The target is a MoaD/ThiS family protein from a Candidatus Bathyarchaeota archaeon. Its site combines a largely hydrophobic strand surface with nearby loops and the C-terminal tail. The binder is a 118-residue nanobody, and both chains are numbered sequentially, without an antibody scheme. All structures and binding effects described here are computed, not measured.

Target sequence: MIMRVLFKFYGNLMNYFGEKASIEVEEGVTVQEALMKLKLVDGTPAYASIFVNTHLQMFIVFVSGKHADLNTRLKGENVEVTVLPPIMGG

Starting binder: EVQLVESGGGLVQPGGSLRLSCTASGMISLIIAMGWYRQAPGNQRELAATILSEDYLKYADSVKGRFTISRDKNTVYLQMNSLKPEDTAVYYCHLEAIPDDDRLADYWGQGTQVTVSS

Folding the sequences together gives this model.
């Protein structure tokens, strides 16, 4: 089953992905797997940039308004994924 | 537009307890985190506790085991037990949120005084 994922990016992530990105993926992929299918604004694969420029495990992720993580599996027809850099300092 | 209303502060003896509450109001599309920062006279404002979810929360080392943070939708609570004079400060509610499809922003309450004294 194909589903649509709308990513919303905040903070320095917007410099790489823009504010929003939409892709179609198979239902049941993880947030991380969906992110890796994105291309950056300069056309490079997101996989390379995510590992080089950021620490994936430090991202804060919300799926359809609920706190989640990179291993959360996506379900439904349309889902919104909000991705933020680490917010809680210290 | 977005507002935070705090309550629950006051004067208490060492070893006592207080429960702070803070309710966020306004048009908020997504609450990222809610919590409490505190500031004693002459010091910088410091984190006391913050919560994103039941499984993702943080406490300052100085309050671990004594303070418990929890959240129910738009209201955050801080249960403060075994209070010490060193806990005397103004406690500020903090909200990190995305209002109505706008930019990620931080919001602060007016502060509530907690005084721990004999």
């Amino acid at each position: 089953m194909i589903m649509r994922v709308l990513f919303k990016f905040y903070g320095n992530l917007m410099n790489y992905f823009g504010e929003k990105a939409s892709i179609e993926v198979e239902e049941g992929v993880t947030v991380q797997e969906a992110l890796m299918k994105l291309k950056l604004v300069d056309g490079t694969p997101a996989y390379a940039s995510i590992f080089v420029n950021t620490h994936l495990q430090m991202f804060i992720v919300f799926v359809s308004g609920k706190h989640a993580d990179l291993n959360t599996r996506l379900k439904g027809e349309n889902v919104e994924v909000t991705v933020l850099p680490p917010i809680m300092g210290g | 537009e977005v507002q935070l209303v705090e309550s629950g502060g006051g004067l208490v003896q060492p070893g006592g307890s207080l429960r702070l509450s803070c309710t966020a109001s306004g048009m908020i599309s997504l609450i990222i985190a809610m919590g409490w920062y505190r500031q004693a006279p002459g010091n910088q404002r410091e984190l006391a506790a913050t919560i994103l979810s039941e499984d993702y929360l943080k406490y300052a080392d100085s309050v671990k085991g004594r303070f418990t943070i929890s959240r129910d939708k738009n209201t955050v609570y801080l249960q403060m037990n075994s209070l010490k004079p060193e806990d005397t400060a103004v406690y500020y509610c903090h909200l990190e949120a995305i209002p109505d499809d706008d930019r990620l922003a931080d919001y602060w309450g007016q502060g509530t005084q907690v005084t721990v004294s004999s």

In the starting model, binder Leu30 and Ile32 in CDR1 rest against target Phe62. CDR2 meets target Ile60, His67 and the tail, while binder Ile98 and Leu104 in CDR3 touch target Tyr10 and Leu84, respectively. Substitutions are made in the best binder so far, called the template.

## Mutant 1

The predicted effect of p.Leu30Pro + p.Leu52Tyr + p.Asp102Asn on binding is strongly unfavorable. In the template, Leu30 contacts target Phe62, Gly65 and Thr82, Leu52 contacts target Ile60, and Asp102 grazes target Tyr10. The mutant cannot be placed reliably, and no single substitution can be blamed.

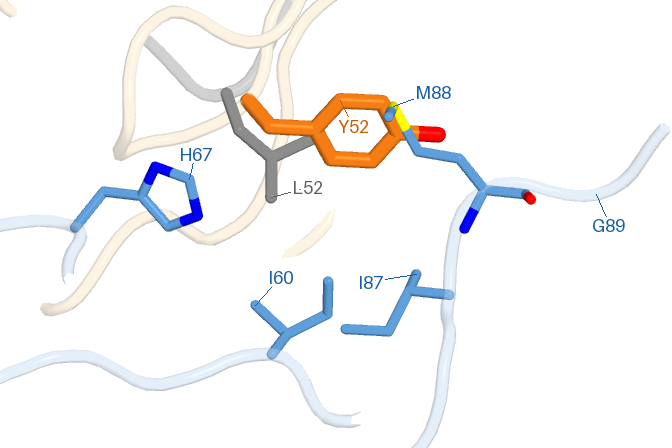
The p.Leu52Tyr substitution is overlaid on the template pose near target Ile60, His67, Ile87 and Met88, with the old side chain gray, the new one orange and target residues blue. Dashes in these pictures mark polar contacts in a single prediction; the text goes by what most predictions agree on, which may be fewer bonds.

## Mutant 2

With p.Arg103Lys, predicted binding is roughly preserved. Neither side chain makes lasting contact with the target, and both are positive. The template keeps arginine.

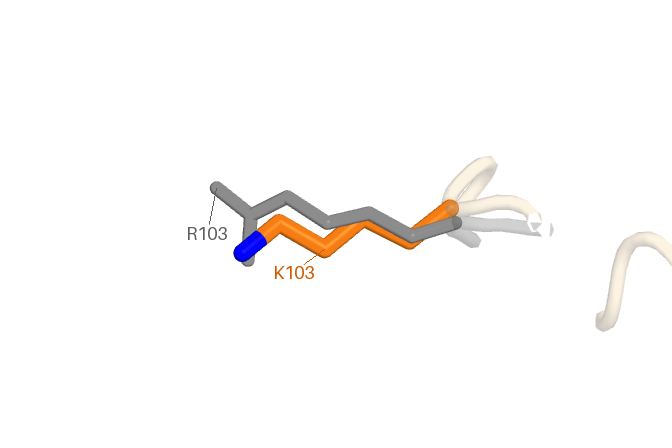
The p.Arg103Lys substitution is shown, with no target residue close enough to draw.

## Mutant 3

On its own, p.Leu52Tyr makes predicted binding weaker. Leucine lies against target Ile60, whereas the tyrosine mutant has no dependable pose. A larger, rigid ring may fit poorly here.

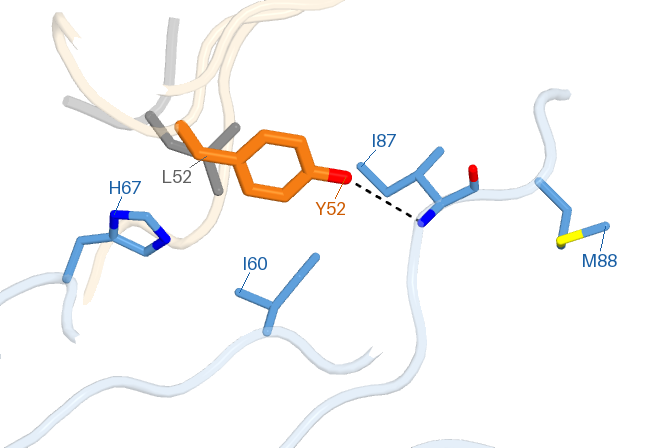
The p.Leu52Tyr substitution is shown with target Ile60, His67, Ile87 and Met88.

## Mutant 4

Introducing p.Glu96Tyr is predicted to give a better binder than the template. Glutamate only brushes target Ile87, but tyrosine packs against it, and binder Asp102 settles onto target Tyr10. An aromatic ring probably suits the nonpolar isoleucine better than a carboxylate does. This mutant becomes the template.

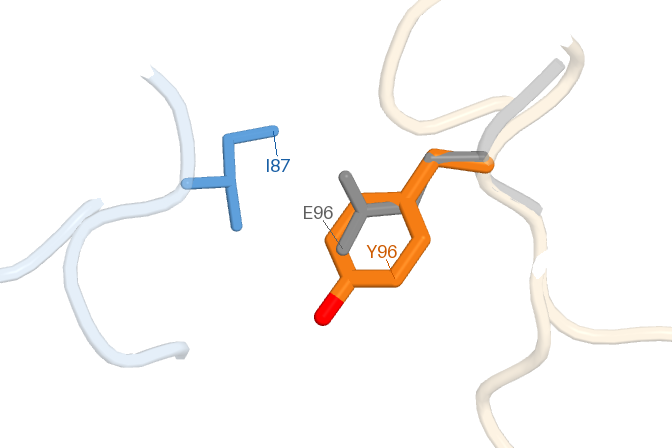
The p.Glu96Tyr substitution is shown beside target Ile87.

## Mutant 5

Carrying p.Leu52Lys, the modelled complex appears far less stable than that of the template. Leu52 now touches target Ile60 and Ile87, and the mutant's placement is uncertain. In this template, a charge beside those hydrophobic residues may be costly.

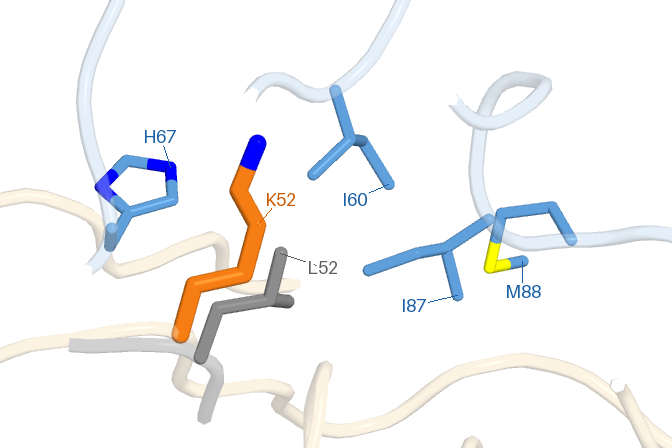
Target Ile60, His67, Ile87 and Met88 are drawn around p.Leu52Lys.

## Mutant 6

The computed effect of p.Leu30Glu + p.Ser53Glu + p.Leu57Asp is strongly unfavorable. Binder Leu30 covers target Phe62, Ser53 hydrogen-bonds to target His67, and Leu57 has no persistent partner. No reliable pose emerges. Added acidic groups near a nonpolar surface could explain the loss, but their effects cannot be separated.

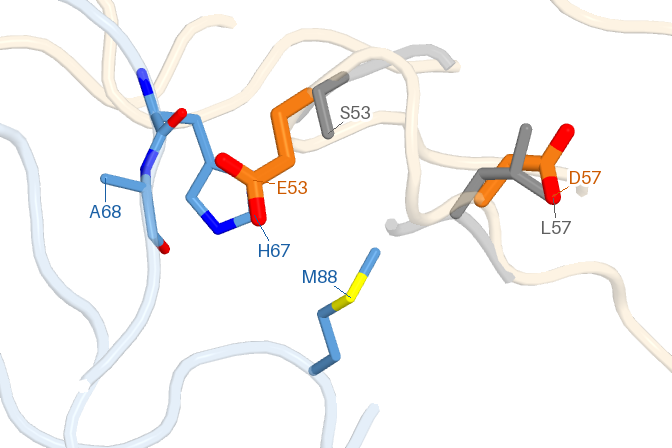
The p.Ser53Glu + p.Leu57Asp substitutions are overlaid on the template pose near target His67, Ala68 and Met88.

## Mutant 7

With p.Ile98Val, predicted binding is diminished. Valine still reaches target Tyr10, but binder Asp102 no longer rests on that ring. The extra carbon of isoleucine may help seat CDR3 against it.

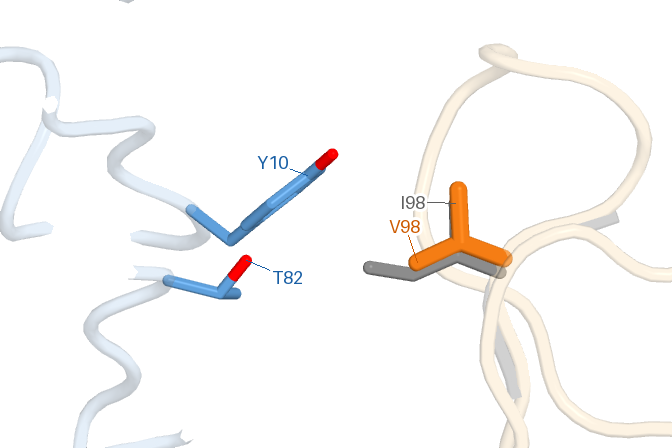
The p.Ile98Val substitution is shown with target Tyr10 and Thr82.

## Mutant 8

Together, p.Leu52Lys + p.Ser53Gly + p.Asp55Ser make predicted binding stronger. Where leucine touched target Ile60 and Ile87, Lys52 lies along target His67 and Ile87 and hydrogen-bonds to the backbone of target Gly90. Gly53 gives up serine's hydrogen bond to target His67, and binder position 55 remains without a steady partner. The pose shifts: binder Tyr37 gains packing and a backbone hydrogen bond with target Met88, Ile32 reaches target Ile60, and Leu30 leaves target Thr82.

Lysine alone fares badly in the same template, so its effect depends on one or both accompanying substitutions. Glycine may allow the shift that brings the amine to a polar partner. All three are carried forward.

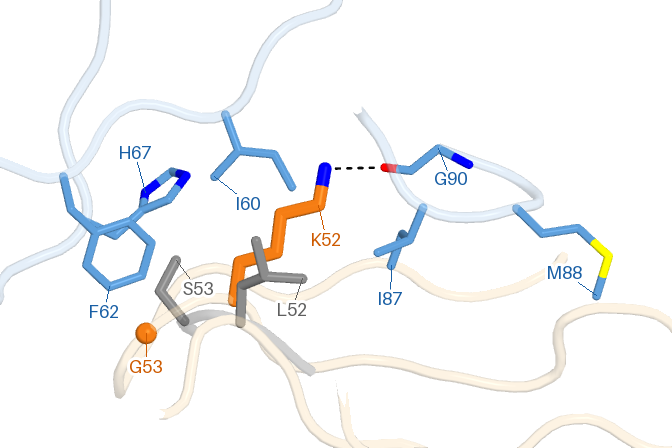
The p.Leu52Lys + p.Ser53Gly substitutions are shown with target Ile60, Phe62, His67, Ile87, Met88 and Gly90.

## Mutant 9

Introducing p.Leu30Met + p.Tyr96Leu is predicted to give a much poorer binder. Template Leu30 touches target Phe62 and Gly65, while Tyr96 now contacts target Ile60 and Ile87 and hydrogen-bonds to the backbone of target Pro85. A leucine side chain cannot supply that bond, although the paired change and an uncertain pose leave the cause open.

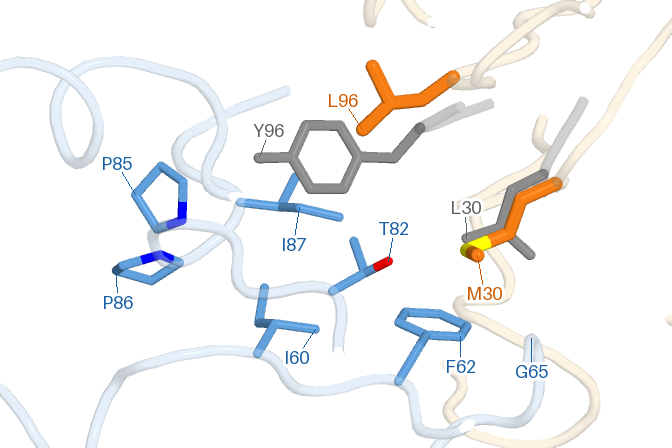
The p.Leu30Met + p.Tyr96Leu substitutions are shown with target Ile60, Phe62, Gly65, Pro85 and Ile87.

## Mutant 10

Carrying p.Leu104Ile, the modelled complex appears far less stable. Leucine fits among target Tyr10, Leu84 and Pro85, whereas its isomer yields no trustworthy pose. Shape probably matters here, since isoleucine is similarly hydrophobic but branches closer to the backbone.

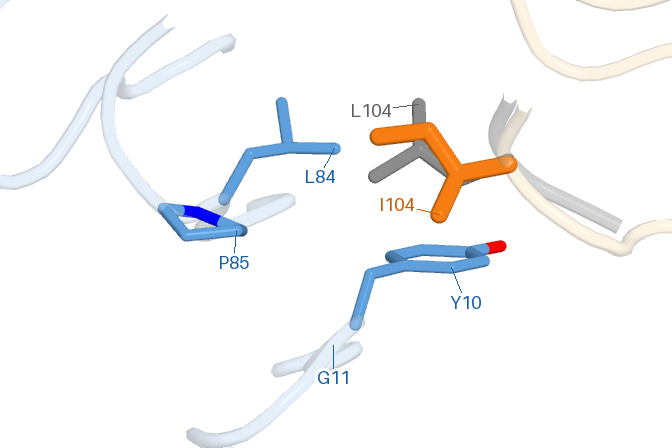
Target Tyr10, Gly11, Leu84 and Pro85 are drawn around p.Leu104Ile.

## Mutant 11

The predicted effect of p.Leu30Tyr + p.Tyr96Trp + p.Asp102Gly is strongly unfavorable. Template Asp102 forms a salt bridge with target Lys8 and a hydrogen bond with target Tyr10, and glycine removes its carboxylate. The larger rings may also crowd target Phe62 and Ile87, but the mutant's orientation is too uncertain to tell.

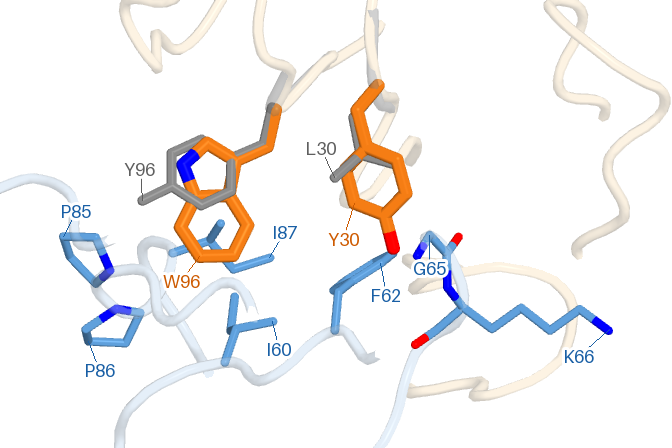
The p.Leu30Tyr + p.Tyr96Trp substitutions are overlaid on the template pose near target Ile60, Phe62, Gly65, Pro85 and Ile87.

## Mutant 12

With p.Asp102Tyr, predicted binding is greatly diminished. Aspartate engages target Lys8 and Tyr10, and the mutant cannot be positioned with confidence. This isolated change suggests that a bulky neutral ring cannot stand in for a small acid beside the lysine.

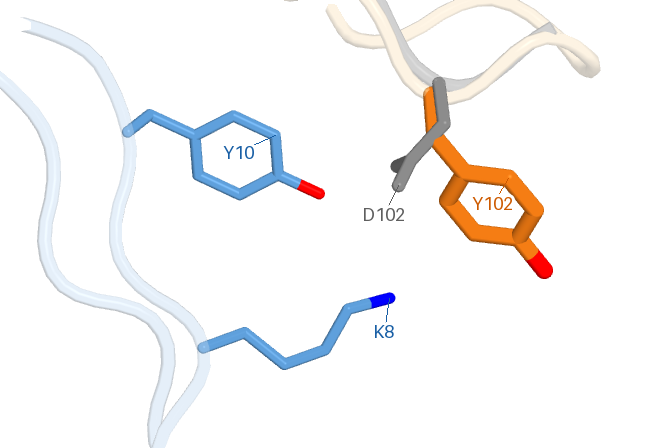
The p.Asp102Tyr substitution is overlaid on the template pose beside target Lys8 and Tyr10.

## Mutant 13

Together, p.Pro99Asp + p.Asp100Glu make predicted binding much stronger. Neither position holds a steady target contact before or after, although binder Arg45 gains packing against target Met88. The contacts do not readily explain so large a gain; a change in CDR3 conformation is one possibility. Both substitutions enter the template.

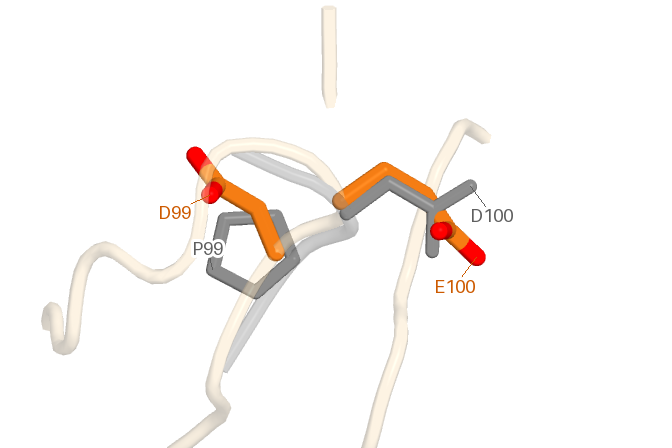
The p.Pro99Asp + p.Asp100Glu substitutions are shown, with no target residue close enough to draw.

## Mutant 14

Introducing p.Leu30His is predicted to give a poorer binder. Leucine contacts target Phe62 and Gly65, whereas histidine meets target Ile87 in a different pose. The aliphatic side chain may help orient the nanobody on the strands.

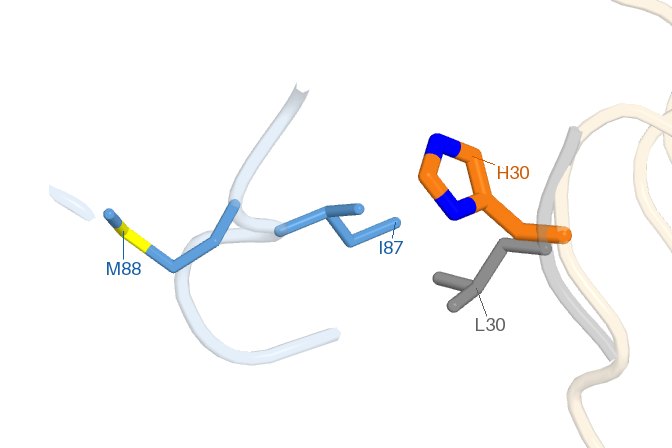
The p.Leu30His substitution is shown near target Ile87 and Met88, with the template overlaid on the new pose.

## Mutant 15

Carrying p.Tyr56Glu + p.Asp102Glu + p.Leu104Ala, the modelled complex appears far less stable. Glu56 retains contact with target His67 and adds a hydrogen bond. Glu102 forms salt bridges with target Lys8 and Lys20 and a backbone hydrogen bond with target Tyr10, but no longer packs against it. Ala104 keeps target Tyr10 while losing Leu84 and Pro85. Binder Trp108 replaces Arg45 against target Met88, and binder Lys58 loses its packing with target Gly90. The new polar contacts apparently fail to offset the lost packing.

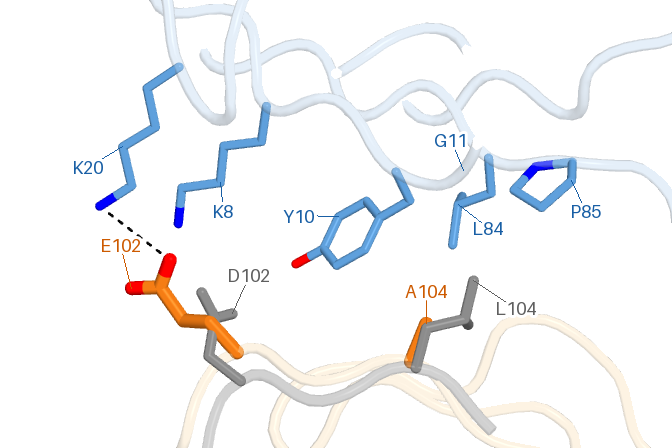
The p.Asp102Glu + p.Leu104Ala substitutions are shown with target Lys8, Tyr10, Lys20, Leu84 and Pro85.

## Mutant 16

The computed effect of p.Lys52Arg is strongly unfavorable. Arginine preserves the contacts with target His67 and Gly90 but trades target Ile87 for Ile60. Binder Thr50 and His94 also lose target Ile87, and binder Arg45 loses target Met88. The broader guanidinium group may unseat the tail despite conserving the charge.

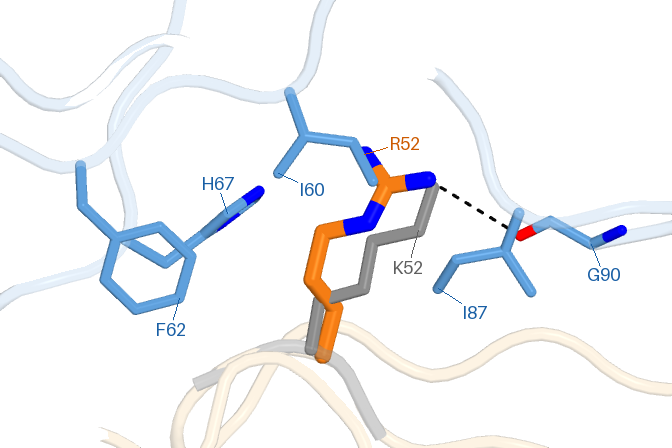
Target Ile60, Phe62, His67, Ile87 and Gly90 are drawn around p.Lys52Arg.

## Mutant 17

With p.Thr50Ala + p.Tyr96Leu + p.Asp102Ser, predicted binding is greatly diminished. Template Thr50 and Tyr96 both touch target Ile87, and Asp102 pairs with target Lys8. The mutant has no reliable pose; reduced packing and the missing charge may both contribute.

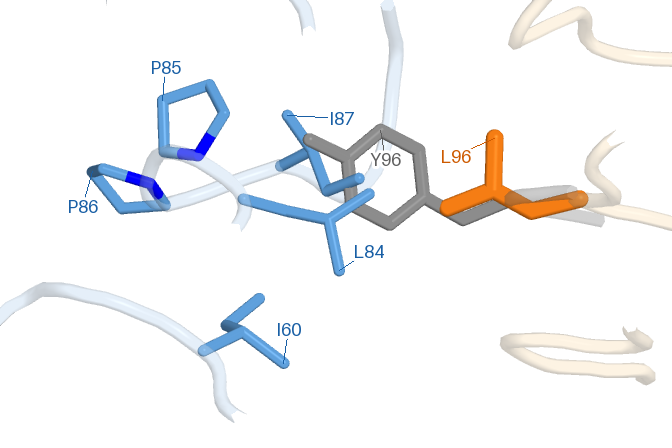
The p.Tyr96Leu substitution is shown with target Ile60, Leu84, Pro85, Pro86 and Ile87.

## Final design and target preferences

The best design is mutant 13, which carries p.Leu52Lys + p.Ser53Gly + p.Asp55Ser + p.Glu96Tyr + p.Pro99Asp + p.Asp100Glu. Its interface is modelled with confidence, and it is predicted to bind far better than the starting nanobody.

Final binder: EVQLVESGGGLVQPGGSLRLSCTASGMISLIIAMGWYRQAPGNQRELAATIKGESYLKYADSVKGRFTISRDKNTVYLQMNSLKPEDTAVYYCHLYAIDEDDRLADYWGQGTQVTVSS

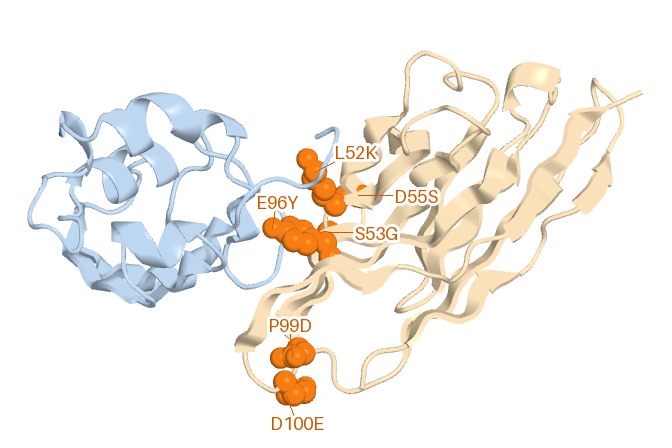
The whole final complex shows the target in pale blue and the binder in pale orange, with side chains that differ from the start as orange spheres.

On the strands, the predictions favor closely fitting aliphatic side chains: binder Leu30 and Ile32 against target Phe62, and binder Ile98 and Leu104 against target Tyr10 and Leu84. Beside them, a small acid at binder position 102 suits target Lys8 and Tyr10.

Along the tail, they favor Tyr96, which covers target Ile87 and bonds to the target backbone, and Lys52 when accompanied by Gly53 and Ser55. Binder Tyr37, Arg45, Leu47, Thr50, Lys58 and His94 complete the contacts with this segment. The binder pair Asp99 and Glu100 is also favored, apparently indirectly.

The predictions argue against histidine at binder position 30, tyrosine or arginine at 52 in the templates tested, valine at 98, tyrosine at 102 and isoleucine at 104. Conserving charge or hydrophobicity is not enough at this modelled interface, where side-chain shape and neighboring residues also appear to matter.